Biochemist: The target is a carrier domain-containing protein from an Acidobacteriota bacterium, possibly just one domain of it: MSSIEMVEDIKRLIIELKPEVAGKVNDEARLQSEIGLTSVEIIDLVIAAEDEFEIEIPDDDTGELMDATVLDLALRVKSLISV

The starting antibody Fv, with VH and VL each numbered sequentially, is: VH: QVQLVQSGAEVKKPGSSVKVSCKASGGSLRKQFISWVRQAPGQGLEWMGWIVRIFKMENYAQKFQGRVIITADESSNTAYMELNSLKSEDTAVYYCAKMYKGYHVRGSPDRHNQLDIWGQGTMVTVSS VL: DIVLTQTPLSLPVSLGDQASISCRSSQSLLYSNGNTLLHWYLQKPGQSPKLLIYKVSNRASGVPDRFSGSGSGTDFTLKISRVEAEDLGVYFCSQANQDPIVTFGAGTKLELK

Predicted structure:
């Protein structure tokens, strides 16, 4: 899976979770401070990504995802996919 | 399926603290939102707060802010609720419950937030 | 906080009766993704609450067809088409639309006349 494909998958998950933010979702947008996801919505997003891509983000690394960019999250998820 | 088993009944004096445990089996608590709900004798249900272990994040109902501490330990697969400065009105059954989030629906995260699995409850009696 | 008002608070019935329990929300529970996170729980005597209906009208696993939920906006109803002895207990409505807050109605006790 390419980085471009992963970014598009993350954008799709965000928009499915909170359709009203679709116009704010781009690669460089920060999840909380720019897109406006709440902390709970970001937790929901990360859990959905873990389940869909069958990955586990190290517990020490989840805190930095709270206001990561869409691209940051996509690259983190991609880096954890086996093979 | 996840099952929740709570610690046994406790009798406490006013001003003390209680810590109730909630052990999960049949699945990890890591990605689960665990809520705590209490019920005073003859009364309704009162939500106290929740924790989600993956982000080490908790939220408390305003009424309990400053008195309740909710924690989770991944190695023992156990959540805890500690209530401080106990008063007689804190006499209640304390439940832990798992919130269903629906993340396993392919291609679409969906919001459900129902409390689908409940522990058996822990009676805490506060009396002098 | 969203307040849920249940009526009646006590509902005496004979076995085989139809029962109807109302839950009214202080605010509309229709949110942007179309979900209404209004749930019903049954607490039988001496037991923990158990999920009965989720998202207004969906029966939880193992819940008999005689239970149905309906409603929208602020007005919600739980119906039992033919009350059985195992249905006796306290019914709570709950909302989880006000993230992260969960609230409960005061409960409706279904009991024999």
């Amino acid at each position: 899976m390419s980085s471009i494909e992963m970014v598009e998958d993350i954008k799709r998950l965000i928009i499915e979770l909170k359709p009203e933010v679709a116009g704010k979702v781009n690669d460089e947008a920060r999840l909380q401070s720019e897109i406006g996801l709440t902390s709970v919505e970001i937790i929901d997003l990360v859990i959905a990504a873990e389940d869909e891509f069958e990955i586990e983000i190290p517990d020490d690394d989840t805190g930095e995802l709270m206001d990561a960019t869409v691209l940051d999250l996509a690259l983190r998820v991609k880096s954890l996919i086996s093979v | 399926q996840v099952q929740l088993v709570q610690s046994g009944a406790e009798v406490k004096k006013p001003g003390s603290s209680v810590k109730v445990s909630c052990k999960a089996s049949g699945g990890s608590l890591r990605k689960q939102f665990i809520s705590w709900v209490r019920q005073a004798p003859g009364q309704g249900l009162e939500w106290m707060g929740w924790i989600v272990r993956i982000f080490k994040m908790e939220n408390y109902a305003q009424k309990f802010q400053g008195r309740v501490i909710i924690t989770a330990d991944e190695s023992s697969n156990t959540a805890y609720m500690e209530l401080n400065s106990l008063k007689s009105e804190d006499t209640a059954v304390y439940y832990c419950a798992k919130m269903y989030k629906g993340y396993h629906v392919r291609g679409s995260p969906d919001r459900h937030n129902q409390l689908d699995i409940w522990g058996q409850g822990t009676m805490v009696t506060v009396s002098s | 906080d969203i307040v849920l008002t249940q009526t009646p608070l006590s509902l005496p019935v004979s076995l085989g009766d139809q029962a109807s329990i109302s839950c009214r929300s202080s605010q509309s529970l229709l949110y942007s993704n179309g979900n209404t996170l209004l749930h019903w729980y049954l607490q039988k005597p001496g037991q923990s609450p158990k999920l009965l209906i989720y998202k207004v009208s969906n029966r939880a696993s193992g819940v008999p067809d005689r239970f149905s939920g309906s409603g929208s906006g602020t007005d919600f109803t739980l119906k039992i088409s033919r009350v059985e002895a195992e249905d006796l207990g306290v019914y709570f409505c709950s909302q989880a639309n006000q993230d992260p807050i969960v609230t409960f109605g005061a409960g409706t006790k279904l009991e024999l006349k």

Structural biologist: Every structure and binding outcome here is a prediction drawn from a modelled interface, with nothing measured.

Biochemist: What happens when the first candidate changes VH phenylalanine 55 to valine?

Structural biologist: The modelled interface deteriorates sharply. In CDR-H2, Phe55 lies against target Ile43, Val46, Thr62 and Met66, a largely nonpolar helical surface. Valine reaches only Ile43 and Thr62, and the salt bridge from VH Lys56 to target Asp60 also goes. Valine is probably too small to cover this patch.

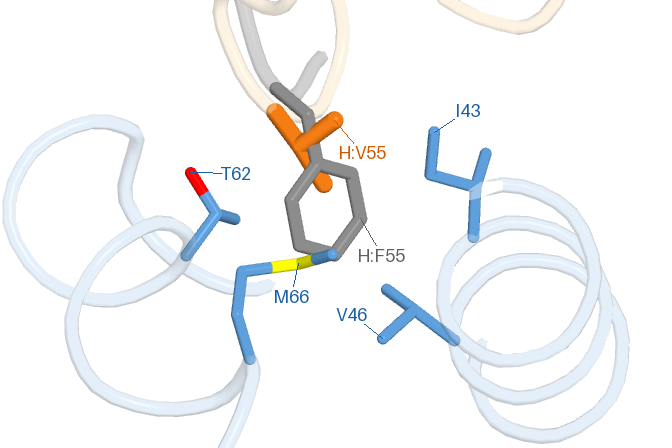
VH phenylalanine 55 (gray) to valine (orange), with target Ile43, Val46, Thr62 and Met66 in blue. Dashes in these pictures mark polar contacts in a single prediction; the description keeps to bonds found in a majority of the models.

Biochemist: What about VH arginine 53 to isoleucine?

Structural biologist: That brings a large deterioration. Arg53, also in CDR-H2, forms a salt bridge with target Asp59, whereas isoleucine finds no lasting partner. VH Arg106 gains a bridge to target Glu52, but that apparently cannot replace a positive charge beside Asp59.

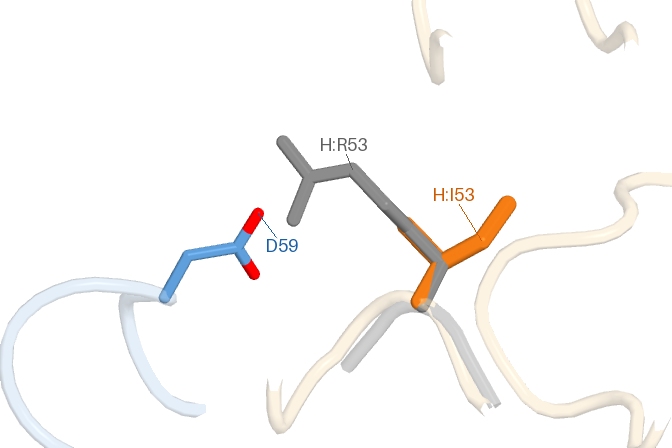
VH arginine 53 to isoleucine, beside target Asp59.

Biochemist: And VH arginine 53 to serine?

Structural biologist: Again the modelled interface deteriorates badly. The bridge to target Asp59 disappears, as does the one between VH Lys56 and target Asp60. Since a small polar residue fares poorly too, the missing charge is a likelier cause than isoleucine's greasiness.

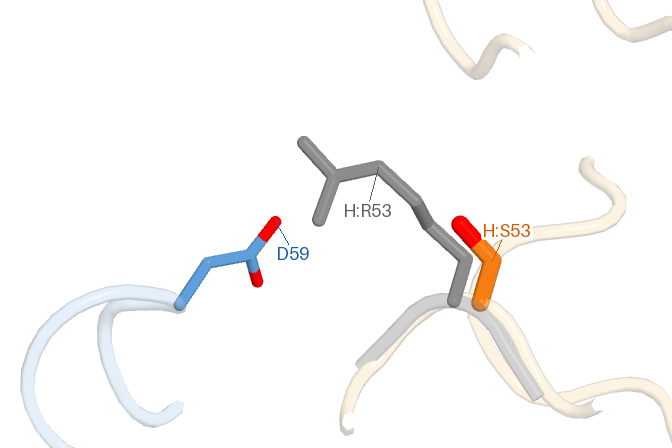
VH arginine 53 to serine, beside target Asp59.

Biochemist: How does VH arginine 30 to lysine fare together with VH isoleucine 54 to leucine?

Structural biologist: The modelled interface deteriorates greatly, so the starting design remains the baseline. Arg30 in CDR-H1 bridges to target Glu50 and Asp59 and hydrogen-bonds to the backbone of target Ile57. Lysine pairs with target Glu56 and Asp59, giving up Glu50 and Ile57. Leu54 in CDR-H2 touches target Ile47 and Thr62 but lacks isoleucine's backbone hydrogen bond to Thr62. Either substitution, or both, could be responsible.

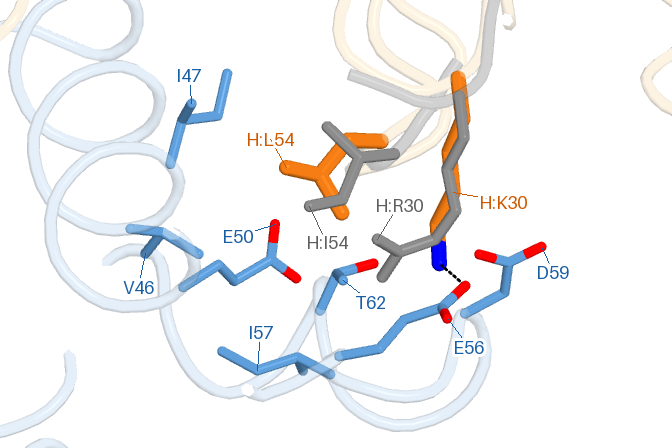
VH arginine 30 to lysine and isoleucine 54 to leucine, with target Ile47, Glu50, Glu56, Ile57, Asp59 and Thr62.

Biochemist: What comes of VH tyrosine 103 to aspartate?

Structural biologist: The modelled interface improves, and this candidate becomes the baseline. Tyr103 in CDR-H3 hydrogen-bonds to target Asp44 and leans on target Ile47, while aspartate holds no steady contact. The loop's other contacts shift: VH Gly107 gains a backbone hydrogen bond to target Glu16, VH Arg106 meets the like-charged target Arg12, and VH Pro109 leaves target Leu13, Leu17 and Ala48. These exchanges do not clearly explain the gain.

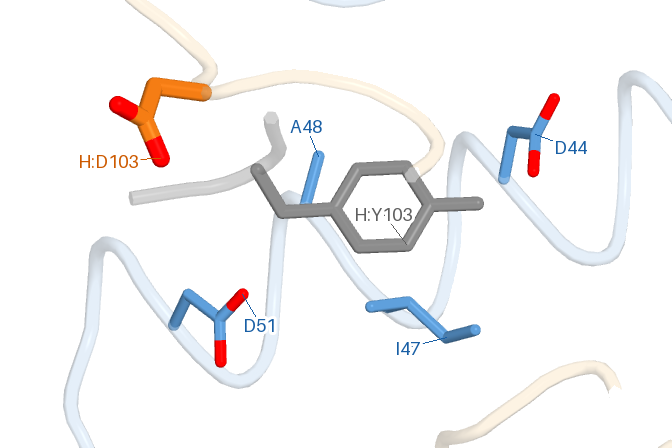
VH tyrosine 103 to aspartate, with target Asp44, Ile47, Ala48 and Asp51.

Biochemist: From there, what does VH arginine 106 to phenylalanine do?

Structural biologist: It leaves the modelled interface about level, and arginine stays. This CDR-H3 residue trades its contact with target Arg12 for contacts with target Leu13 and Glu52. Separating positive charges might be expected to help, but no net benefit shows.

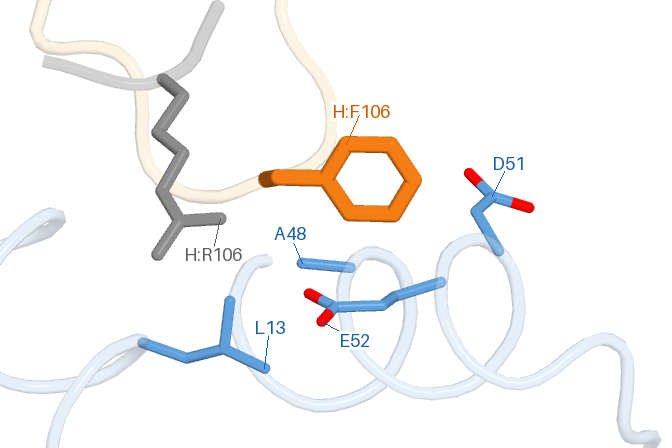
VH arginine 106 to phenylalanine, with the old binder laid onto the new pose, near target Leu13, Ala48, Asp51 and Glu52.

Biochemist: And VH lysine 101 to threonine?

Structural biologist: Here the modelled interface deteriorates. Lys101 in CDR-H3 makes a salt bridge with target Asp44, and the short, neutral threonine has no stable contact. VH Met57 also slips off target Ser39. The lost charge pair is the likeliest cause.

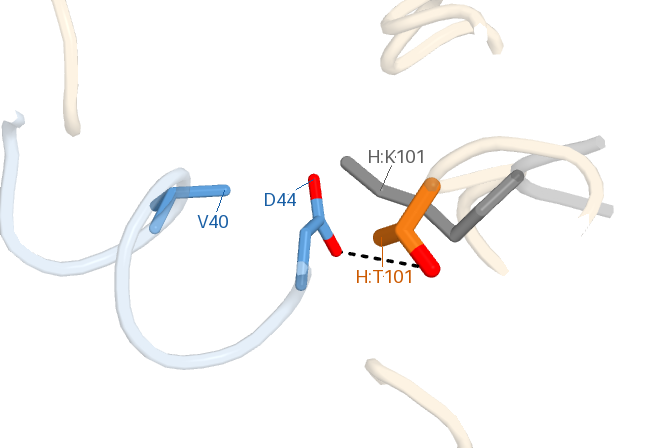
VH lysine 101 to threonine, with target Val40 and Asp44.

Biochemist: What about VH lysine 101 to arginine?

Structural biologist: This improves the modelled interface, so Arg101 joins Asp103 in the baseline's VH. The salt bridge to target Asp44 persists, although VH Gly107 loses its hydrogen bond to target Glu16. Arginine's broad guanidinium group may meet the carboxylate with better geometry, but no new contact confirms that.

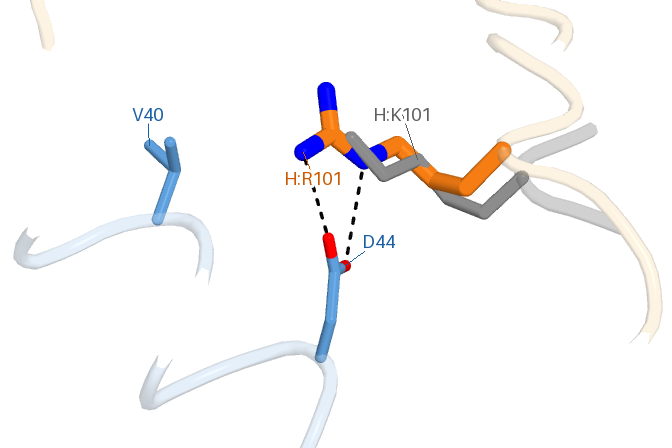
VH lysine 101 to arginine, with target Val40 and Asp44.

Biochemist: How does VH arginine 30 to proline turn out?

Structural biologist: The modelled interface deteriorates severely. In the baseline, Arg30 engages target Glu50, Glu56 and Asp59, along with the backbone of Ile57. The proline candidate cannot be placed reliably, so its contacts are unknown. Proline offers neither charge nor a hydrogen-bond donor, and it might also distort CDR-H1.

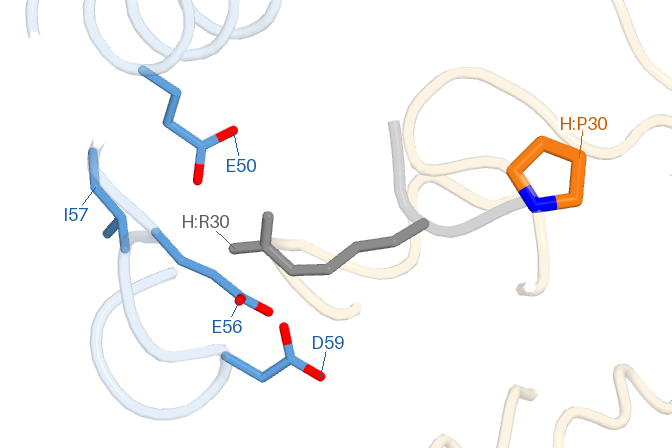
VH arginine 30 to proline, with target Glu50, Glu56, Ile57 and Asp59.

Biochemist: And VH arginine 101 to serine?

Structural biologist: Relative to the baseline, the modelled interface deteriorates. Serine drops the bridge to target Asp44, while VH Met57 leaves target Ile43 and VL Pro100 leaves target Val40. VH Arg111 now rests against Asp44, seemingly without compensating. Together with threonine, this suggests that position 101 needs a long, positive side chain.

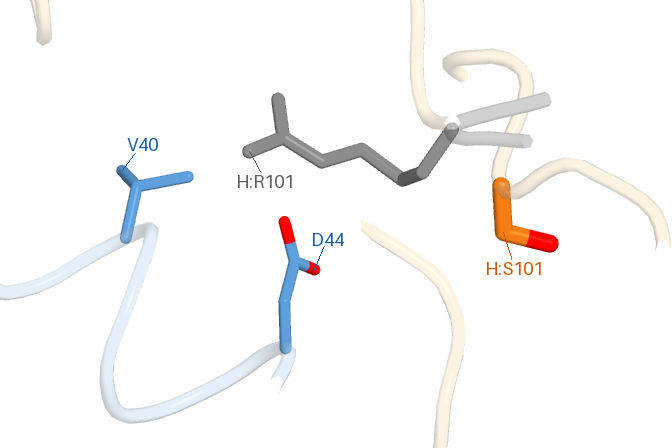
VH arginine 101 to serine, with target Val40 and Asp44.

Biochemist: What follows from VH isoleucine 54 to glutamine?

Structural biologist: A steep deterioration of the modelled interface. Glutamine hydrogen-bonds to target Glu50 but surrenders the nonpolar contact with target Ile47 and the backbone bond to target Thr62. Meanwhile VH Arg30 loses its bridge to Glu50, and VH Lys31 loses target Ile47 and Asp51. Glutamine may be competing with Arg30 and unsettling CDR-H1.

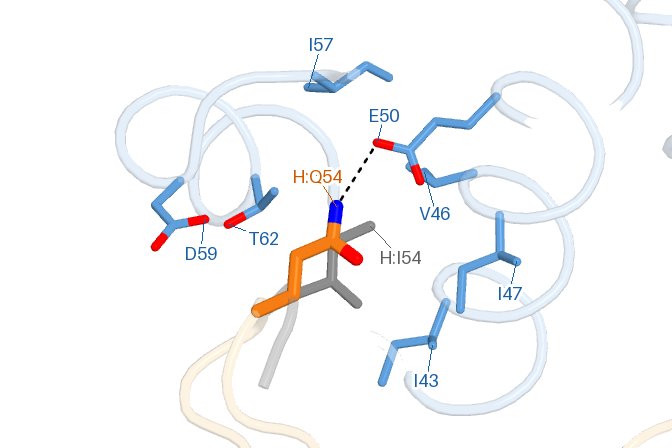
VH isoleucine 54 to glutamine, with target Ile43, Val46, Ile47, Glu50, Ile57, Asp59 and Thr62.

Biochemist: What about VH arginine 106 to lysine?

Structural biologist: The modelled interface is essentially unchanged, and the baseline stands. By now Arg106 only grazes target Glu16, and lysine has no persistent partner. With phenylalanine also neutral, this position seems to contribute little.

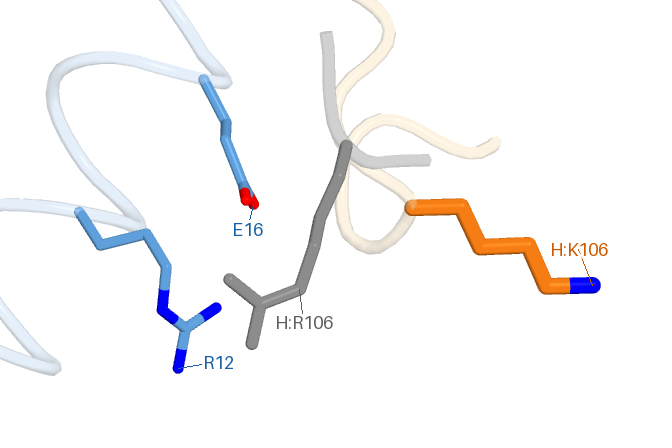
VH arginine 106 to lysine, with target Arg12 and Glu16.

Biochemist: How does VH valine 52 to isoleucine fare together with VL proline 100 to leucine?

Structural biologist: With this pair the modelled interface improves, and both substitutions enter the baseline. Each keeps its predecessor's partner: Ile52 in CDR-H2 sits against target Ile43, and Leu100 in CDR-L3 against target Val40. VH Lys56 gains contact with target Asp59, while VH Trp50 loses Val40. The larger aliphatic side chains may fit more snugly, but their effects cannot be separated.

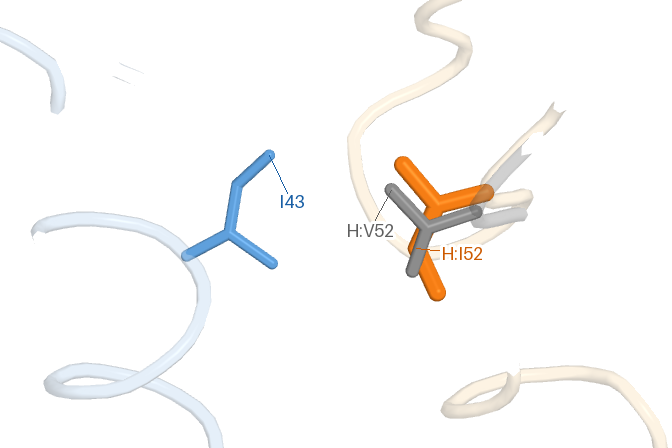
VH valine 52 to isoleucine, beside target Ile43.

Biochemist: And VH arginine 53 to lysine?

Structural biologist: The modelled interface holds about steady, and arginine is retained. Lysine only brushes target Asp59, where arginine makes a salt bridge. Given the heavy cost of isoleucine and serine on an earlier baseline, a nearby positive charge may matter more than the exact bridge.

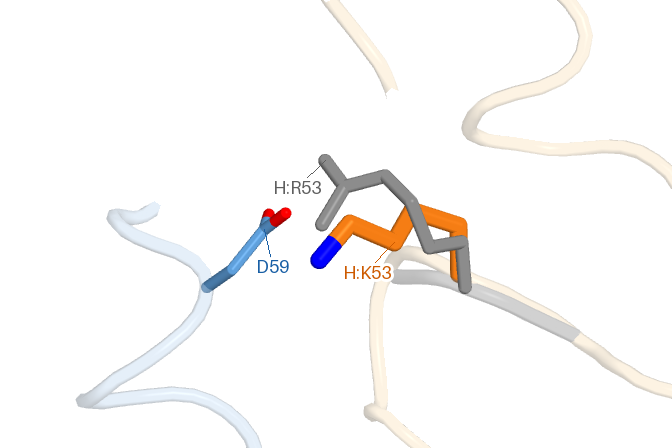
VH arginine 53 to lysine, beside target Asp59.

Biochemist: What does VH arginine 111 to glycine do?

Structural biologist: It makes no appreciable difference to the modelled interface and is not carried forward. Glycine removes a CDR-H3 salt bridge to target Glu41, and VH Pro109 comes to rest against that glutamate. Either the new contact compensates or the bridge is worth little.

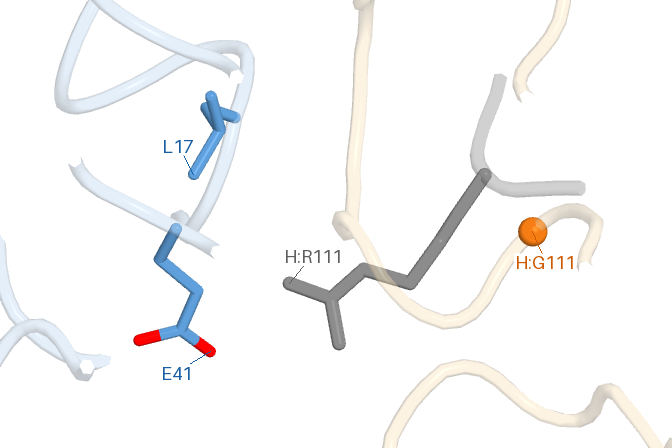
VH arginine 111 to glycine, with target Leu17 and Glu41.

Biochemist: What about VH phenylalanine 55 to leucine with VL leucine 100 to phenylalanine?

Structural biologist: The modelled interface deteriorates drastically. In the baseline, VH Phe55 covers target Ile43, Val46, Thr62 and Met66, and VL Leu100 meets target Val40. No trustworthy arrangement emerges for this candidate, so there are no new contacts to compare. The earlier valine result casts suspicion on losing the ring at VH 55, though extra bulk at VL 100 could also hurt.

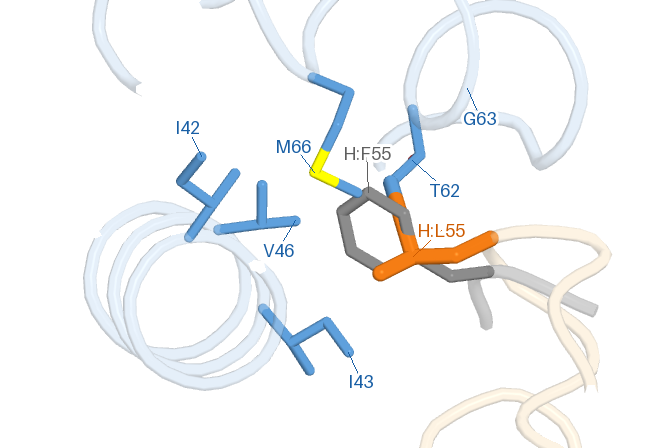
VH phenylalanine 55 to leucine, with target Ile42, Ile43, Val46, Thr62, Gly63 and Met66.

Biochemist: And VH isoleucine 52 to tyrosine with VH glycine 107 to tyrosine?

Structural biologist: The modelled interface deteriorates by a wide margin, so neither is kept. Tyr52 still touches target Ile43, and Tyr107 in CDR-H3, like glycine, only skims target Glu16. However, VH Arg30 loses target Glu50 and Ile57, and VH Lys31 loses target Ile47. New bridges from VH Arg106 to target Glu52 and VH Arg111 to target Asp44 do not rescue it. Bulk at either site may displace CDR-H1.

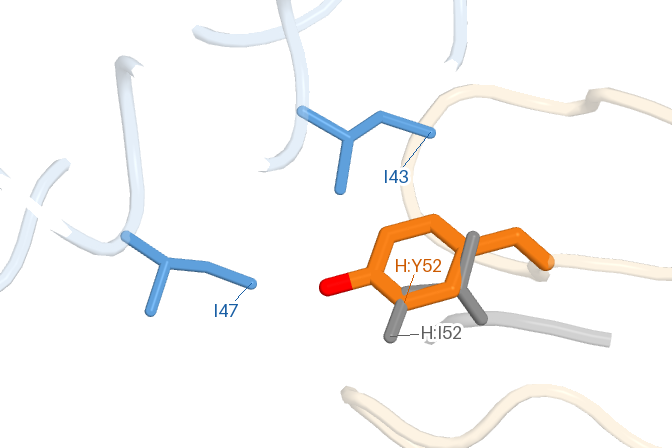
VH isoleucine 52 to tyrosine, with target Ile43 and Ile47.

Biochemist: Which design comes out best overall?

Structural biologist: The one combining VH valine 52 to isoleucine, VH lysine 101 to arginine, VH tyrosine 103 to aspartate and VL proline 100 to leucine. Its interface is confidently modelled and greatly improved over the start.

Its sequence is: VH: QVQLVQSGAEVKKPGSSVKVSCKASGGSLRKQFISWVRQAPGQGLEWMGWIIRIFKMENYAQKFQGRVIITADESSNTAYMELNSLKSEDTAVYYCAKMYRGDHVRGSPDRHNQLDIWGQGTMVTVSS VL: DIVLTQTPLSLPVSLGDQASISCRSSQSLLYSNGNTLLHWYLQKPGQSPKLLIYKVSNRASGVPDRFSGSGSGTDFTLKISRVEAEDLGVYFCSQANQDLIVTFGAGTKLELK

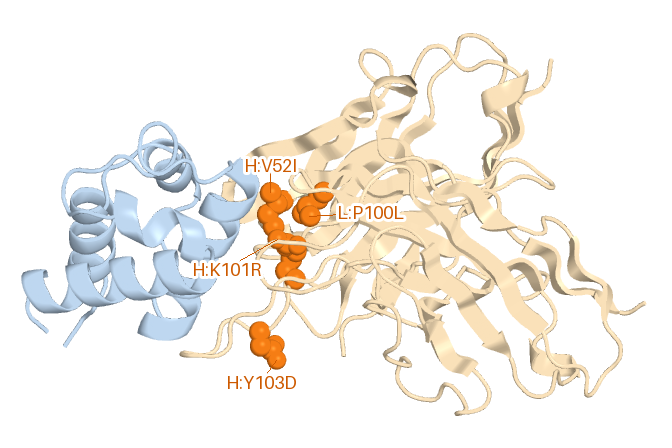
The whole final complex, with the target pale blue, the binder pale orange and side chains that differ from the start as orange spheres.

Biochemist: So what does this target want from a binder?

Structural biologist: The predictions favor nonpolar cover for its hydrophobic helical surface, with positive charges facing the surrounding acids. The cover comes from an aromatic ring at VH 55 over target Ile43, Val46, Thr62 and Met66, and isoleucine at VH 54 against target Ile47. VH Ile52 and VL Leu100, favored as a pair, meet target Ile43 and Val40.

For charge, they favor arginine at VH 30 facing target Glu50, Glu56 and Asp59, arginine or lysine at VH 53 near Asp59, and arginine ahead of lysine at VH 101 for target Asp44. Aspartate is preferred to tyrosine at VH 103 for unclear reasons, while VH 106 and 111 tolerate the substitutions tried.

They argue against shrinking VH 55, putting polar glutamine at VH 54, placing proline at VH 30 or removing the charge at VH 53 or 101. Be wary, too, of changes that pull VH 30 away from target Glu50, a loss that repeatedly accompanies a much poorer modelled interface.